# Exploring a nanobody interface with YALI0E00572p

The target is YALI0E00572p from Yarrowia.

Target sequence: MLRIRPVLRQTTLLRHMSSSNTPITDAINSRVKQEFTPVFFKVNNDSHKHAHHAAMRGSDNTIESHFRLTIVSDKFEGKSAPIRHRMVYKLFEEEMAQPNGLHALSLTTKTPKEWEALEKK

Starting nanobody, numbered sequentially along the chain: QVQLVESGGGLVQPGGSLRLSCAASGFTFSDYEMNWYRQVPGQGLEWVTSILEGGSTLYADSVKGRFTVSRDNPKSTVSLQMNSLKPEDTGVYYCMAIIQGGYAEFHWGQGTQVTVSS

Here is the predicted structure of the unmutated complex.
Amino acid sequence: MLRIRPVLRQTTLLRHMSSSNTPITDAINSRVKQEFTPVFFKVNNDSHKHAHHAAMRGSDNTIESHFRLTIVSDKFEGKSAPIRHRMVYKLFEEEMAQPNGLHALSLTTKTPKEWEALEKK
Amino acid sequence: QVQLVESGGGLVQPGGSLRLSCAASGFTFSDYEMNWYRQVPGQGLEWVTSILEGGSTLYADSVKGRFTVSRDNPKSTVSLQMNSLKPEDTGVYYCMAIIQGGYAEFHWGQGTQVTVSS
């Protein structure tokens, strides 16, 4: 079970997150903007809706475990959805691996052209 | 309950081979992407390889041509054949499942130690 992981992984998460009350949200906002320079970006923290699931998996993280991201970027041009998602996962590999870190992501990854087509509805 | 249990780690000399295995339970194994990651001392966590539900594979540049990922859906196992091992391959290797529903949920095993040393 990940909750019995070595102290190093827990210590690494704390050192990486600094003293912010929302270190994963802060990382999402800064890293996505830097990597993708999105024309539209929305972050929804759904963690409170999943607090029961955190307890069942032995995690204490009820605050920053589940996020829905909408990222509209030219950087997704010519890339399939699995590739786009890996581009996002790469930004958060450390947070994804922490027992009390980022457990789940829901991703909407679009080019500006794809996004404009959806907004016409 | 989702469980992933890695095995097959050990001590091996440079140039040697190891085969890792990950036994999965608690979900429909054949539906989801399986991944190998490694925690390298002093370098943090690094993605190694993915095998998609359809069998397509992806590899990090550092392991391409030396490592082969495979899955056995009837046995709910994913394997990693590691050849031509180098000291920089030393680390704890983790199996990770991405269970896709309303979210892509990340489920990790406990890890298995691989040490490549003279």

All structures here, and all verdicts on binding, are computed rather than measured.

## 1. F106L

Which direction does predicted binding move with F106L? Sharply downward. In the starting design, our first baseline, F106 of the binder's CDR3 loop nestles against target Y89, M96 and H103 through L105, and shares a backbone hydrogen bond with target H103. With leucine, no reliable binding arrangement emerges. The smaller side chain probably cannot fill the space a flat ring occupies.

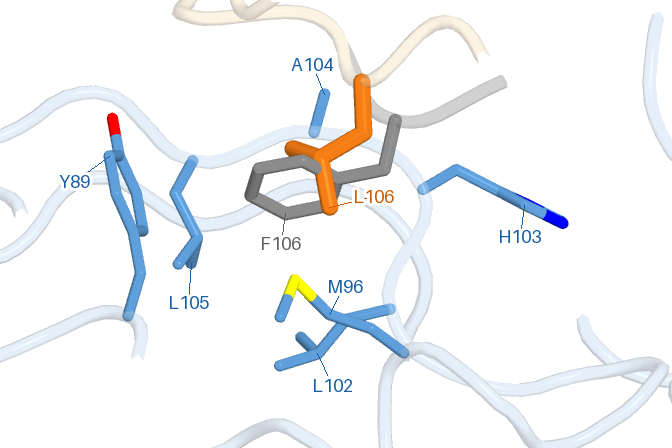
F106L beside target Y89, M96 and L102 through L105, with the old side chain gray, the new one orange and target residues blue. Throughout, dashed lines are the polar contacts of just the one model drawn; the description keeps to bonds found in a majority of the models.

## 2. M96I

Is the M96I mutant expected to hold onto the target as well as the baseline? No, far less well. Binder M96, at the base of CDR3, only grazes the target's own M96, yet the mutant cannot be placed with confidence. That faint contact does not explain the loss; branched isoleucine may disturb the loop's footing.

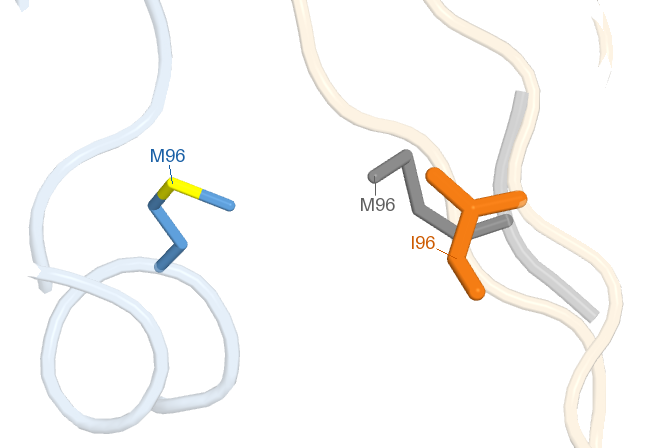
The binder's M96I replacement beside target M96.

## 3. S50I and L58Y

In which direction do S50I and L58Y push predicted binding? Downward. In CDR2, S50 hydrogen-bonds to target R86, which I50 merely brushes. L58 lightly touches the same arginine, while Y58 makes no lasting contact. Binder W47 also stops resting against it. Added bulk may disrupt the fit around target R86, though neither replacement can be blamed alone.

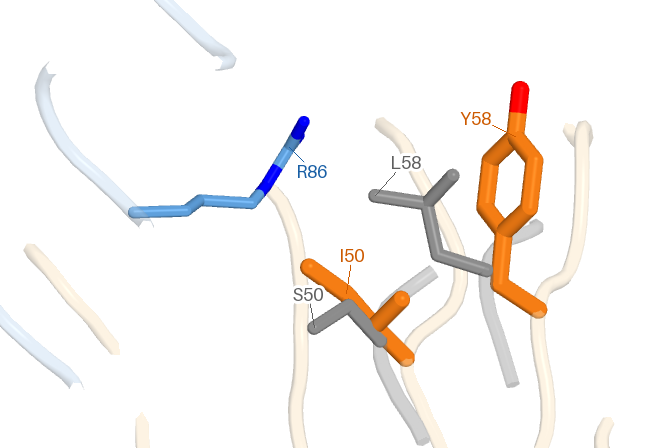
S50I and L58Y beside target R86.

## 4. S50G

What is the net effect on modelled binding when the baseline receives S50G? A net gain. Glycine gives up the hydrogen bond to target R86, so that bond appears dispensable. Elsewhere, the backbone of binder W47 gains a hydrogen bond to target E93, and binder E105 loses its packing against target A104. Removing the side chain may let neighbours settle more comfortably. S50G joins the baseline.

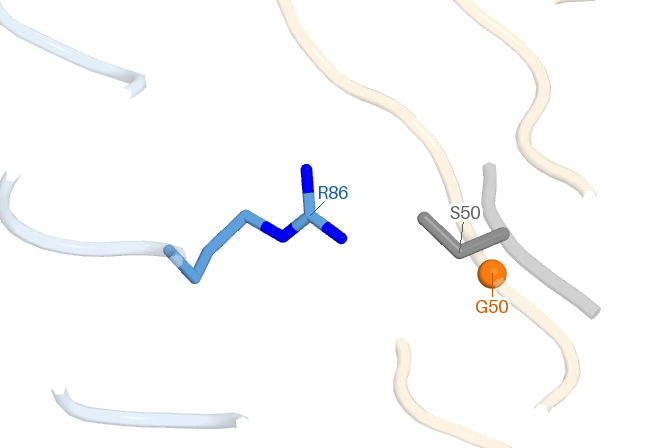
S50G beside target R86.

## 5. A104L

What happens to predicted affinity when A104L enters the binder? It falls. This CDR3 position keeps its backbone hydrogen bond with target L105, and leucine also reaches target H85 and L107. Other binder residues gain contacts with target R86, Y89 and E93, although the bond from binder W47 to target E93 disappears. The contacts do not readily explain the decline.

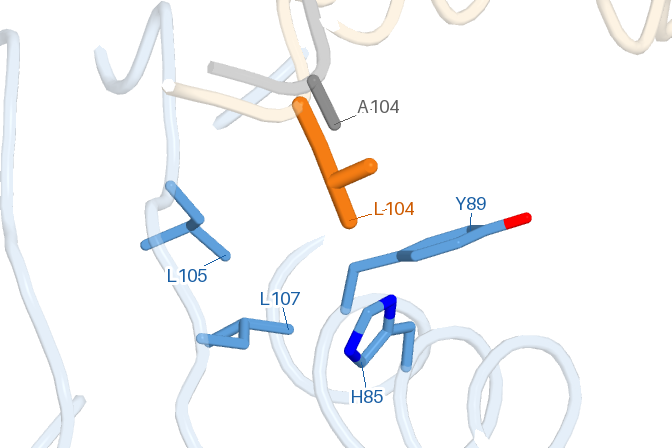
A104L beside target H85, Y89, L105 and L107.

## 6. E33D

Does the E33D mutant still grip the target as well in the prediction? No, much less well. E33 in CDR1 forms a salt bridge with target R86, and with aspartate no dependable complex is found. The charge is the same but the side chain is a carbon shorter, suggesting that reach matters.

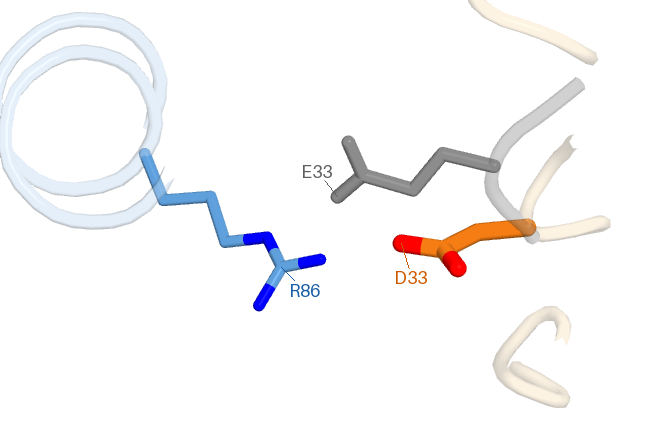
E33D beside target R86.

## 7. F106D

In which direction does F106D push computed binding? Steeply downward. The ring lying against target Y89, M96 and L105 gives way to a small, charged group, and the binder has no convincing placement. Burying a carboxylate in these largely nonpolar surroundings is likely to be costly.

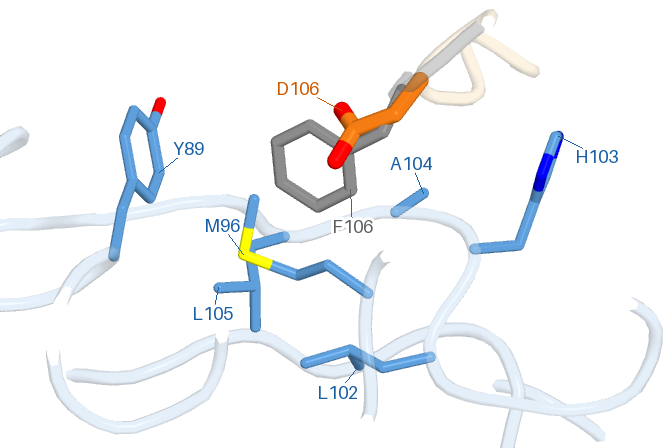
F106D overlaid on the baseline's pose, beside target Y89, M96 and L102 through L105.

## 8. Y103V and F106A

What net effect do Y103V and F106A have on predicted binding? A large loss. Y103 in CDR3 hydrogen-bonds to target D46 and lies against target H50, H66, R68 and A104 through S106. With both its ring and that of binder F106 gone, no trustworthy arrangement remains. Lost aromatic surface is a plausible cause, but the two effects cannot be separated here.

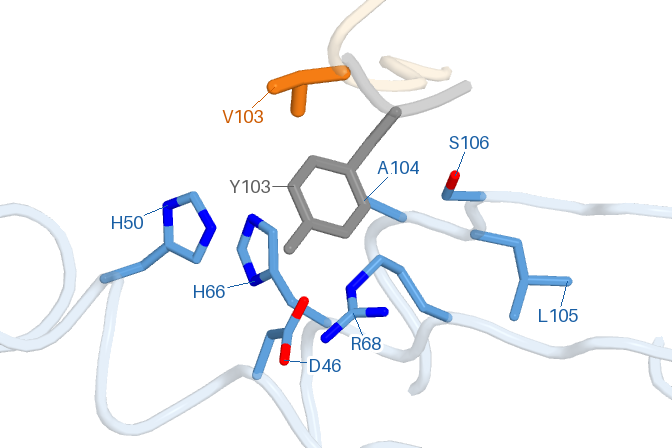
Y103V overlaid on the baseline's pose, with target residues including D46, H50, H66 and R68.

## 9. Y103A

What happens to modelled affinity when Y103A is introduced? It drops. Alanine loses the hydrogen bond to target D46 and only skims the surface that tyrosine covers. The binder shifts, gaining hydrogen bonds to target S106 and H66, while its framework W108 loses a bond to target M96 and packing against target A97. The tyrosine seems to help position the whole binder.

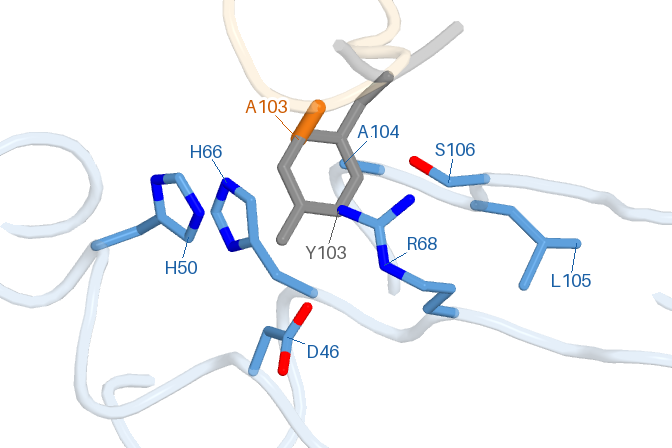
Y103A beside target D46, H50, H66, R68 and A104 through S106.

## 10. L58F and Y103L

Which way does predicted binding move with L58F and Y103L? Far downward. F58 presses against target P82 and I83, which L58 hardly reaches. L103 still meets target H50, H66, R68 and A104, but loses target D46, L105 and S106. The missing ring and hydroxyl may matter, although F58 could also contribute to the loss.

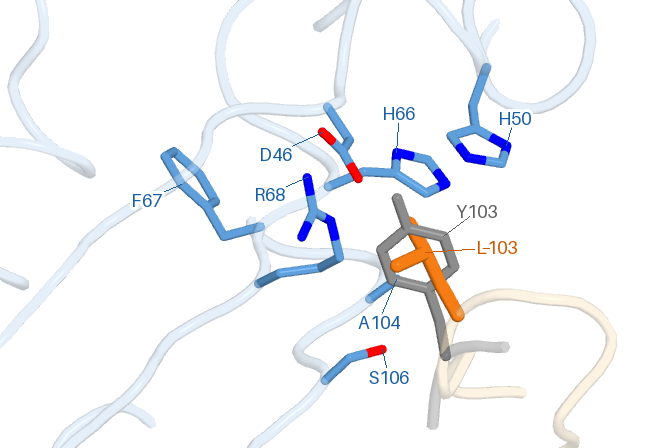
Y103L among target residues including D46, H50, H66 and R68.

## 11. Y32N

Is the Y32N mutant predicted to hold on as well as the baseline? Yes, and even better. Neither residue at this CDR1 position makes a persistent target contact, and binder L45 and W47 lose contacts with target E93. The interface contacts therefore leave the gain unexplained. Y32N is carried forward alongside S50G.

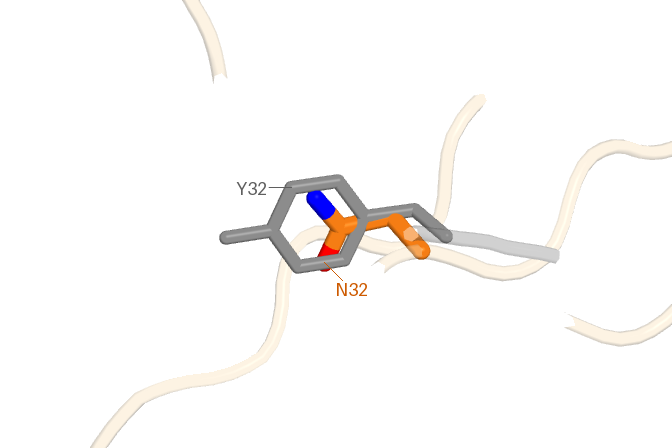
Y32N, with no target residue near enough to be drawn.

## 12. I98Y

In which direction does I98Y push modelled binding? Strongly downward. Both side chains at this CDR3 position lean on target Y89, and the mutant adds packing from binder L58 to target R86 and binder Y94 to target I4. These contacts offer no clear explanation; the larger ring may fit awkwardly.

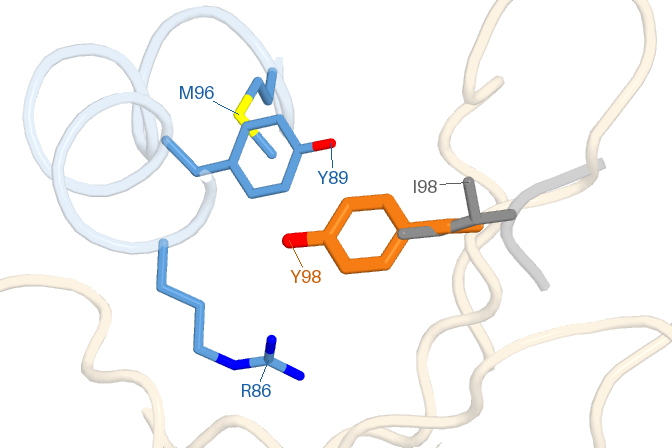
I98Y beside target R86, Y89 and M96.

## 13. G101R and A104L

What is the net effect on predicted binding of adding G101R and A104L to the baseline? A net gain. Position 101 in CDR3 has no stable target contact before or after. L104 again meets target H85 and L107 and retains the backbone bond with target L105. The binder shifts, and its E33 and N35 gain hydrogen bonds to target Y89.

A104L alone is unfavorable in mutant 5, so context may matter. However, G101R is never tested alone and the baseline now includes Y32N, so neither replacement earns sole credit. Both are kept.

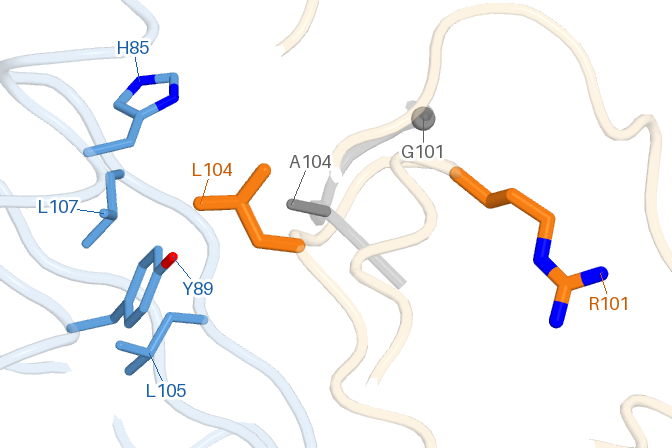
A104L and G101R, shown with target H85, Y89, L105 and L107.

## 14. L58A and F106Y

What happens to computed affinity with L58A and F106Y? It falls steeply. In the baseline, L58 rests on target R86, and F106 sits among target Y89, M96 and L102 through L105. The mutant yields no credible complex. Alanine may withdraw support from the arginine, or tyrosine's hydroxyl may suit the nonpolar site poorly; this pair cannot distinguish the two.

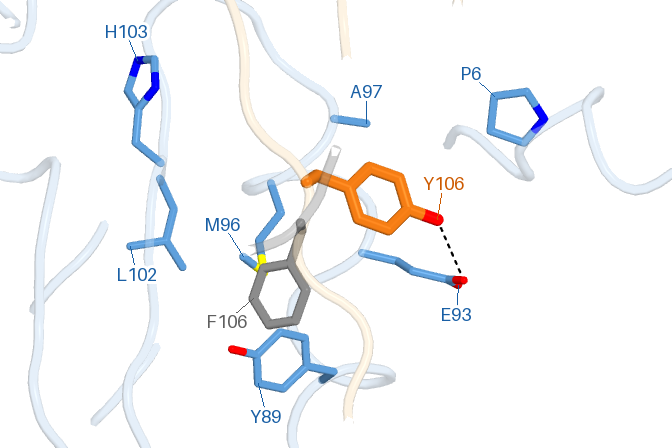
F106Y among target residues including Y89, E93, M96 and H103.

## 15. Y103I and E105W

Which direction does predicted binding take with Y103I and E105W? Sharply downward. I103 keeps contact with target A104 and S106 but lacks tyrosine's hydrogen bonds to target D46 and H50. Nearby in CDR3, W105 covers target H53, H66 and A104, whereas E105 has only glancing contacts. The new packing may fail to offset the lost tyrosine, or may itself be unfavorable.

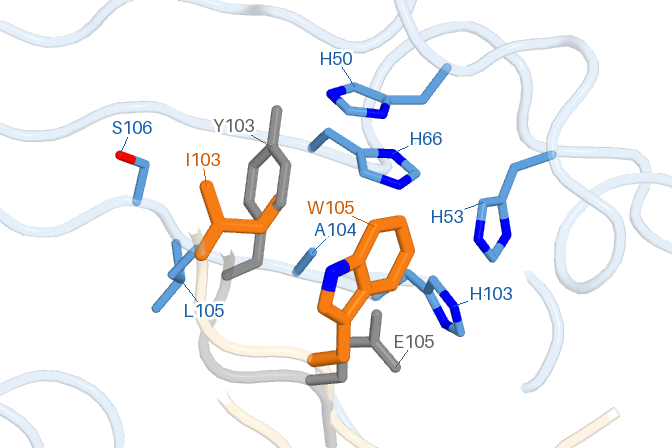
Y103I and E105W beside target H50, H53, H66 and H103 through S106.

## 16. H107N

Is the H107N mutant expected to hold the target as well as before? Yes, about as well. H107 in CDR3 lies against target H103, which asparagine scarcely touches, so this packing seems to contribute little. The baseline keeps H107.

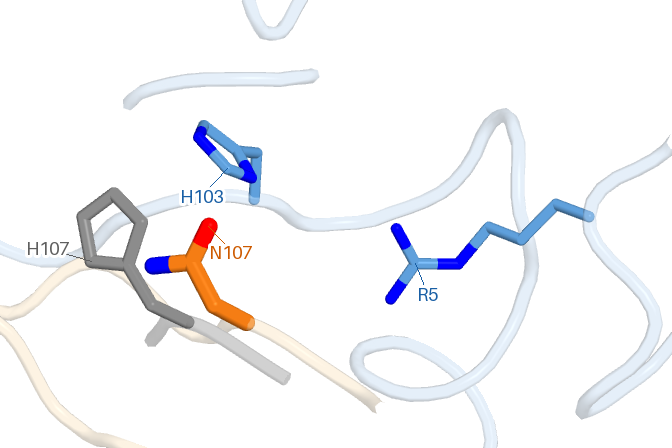
H107N beside target R5 and H103.

## 17. L52E and M96Y

In which direction do L52E and M96Y push predicted binding? Far downward. L52 in CDR2 makes a nonpolar contact with target I83, while binder M96 brushes target Y89 and M96. The mutant cannot be positioned reliably. A charge beside the isoleucine, a bulky ring at the base of CDR3, or both could be responsible.

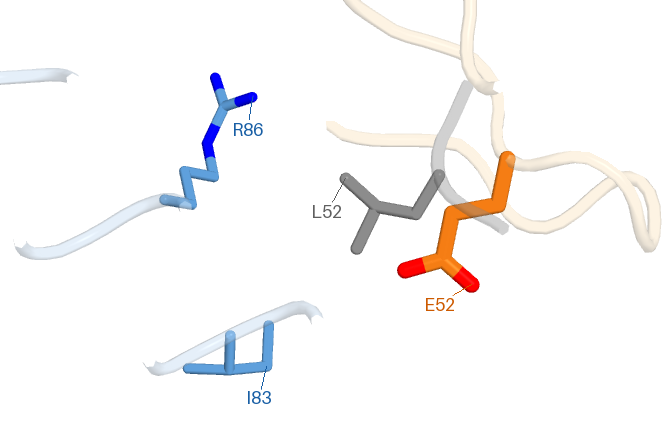
L52E overlaid on the baseline's pose, beside target I83 and R86.

## What this target wants from a binder

The best design is mutant 13, which carries Y32N, S50G, G101R and A104L and is predicted to bind far better than the start.

Its sequence: QVQLVESGGGLVQPGGSLRLSCAASGFTFSDNEMNWYRQVPGQGLEWVTGILEGGSTLYADSVKGRFTVSRDNPKSTVSLQMNSLKPEDTGVYYCMAIIQRGYLEFHWGQGTQVTVSS

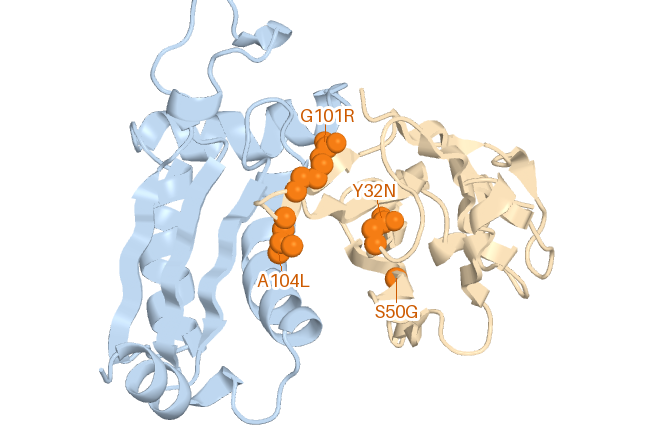
The whole final complex, with the target pale blue, the binder pale orange and side chains that differ from the start as orange spheres.

The predictions favor a CDR3 that pairs its backbone with target H103 and L105 and presents two aromatic side chains. At binder position 106, they favor phenylalanine against target Y89, M96 and L105. At 103, they favor tyrosine, which packs against target H50 and H66 and hydrogen-bonds to target D46 and H50. Leucine between them reaches target H85 and L107, but is part of a gain only alongside binder R101 and N32.

Around target R86, the preferred arrangement has a glutamate at binder 33 for the salt bridge, N35 as a hydrogen-bond partner, glycine at 50, and nonpolar support from W47 and L58. Binder L52 covers target I83, while framework Y37, L45 and W108 meet the target helix from E93 to A97.

The predictions argue against replacing binder Y103 or F106, shortening E33, putting tyrosine at 98 or exchanging M96 for isoleucine. They also caution against judging a replacement by its contacts alone: added packing can accompany weaker predicted binding, and a residue with no lasting target contact can still matter.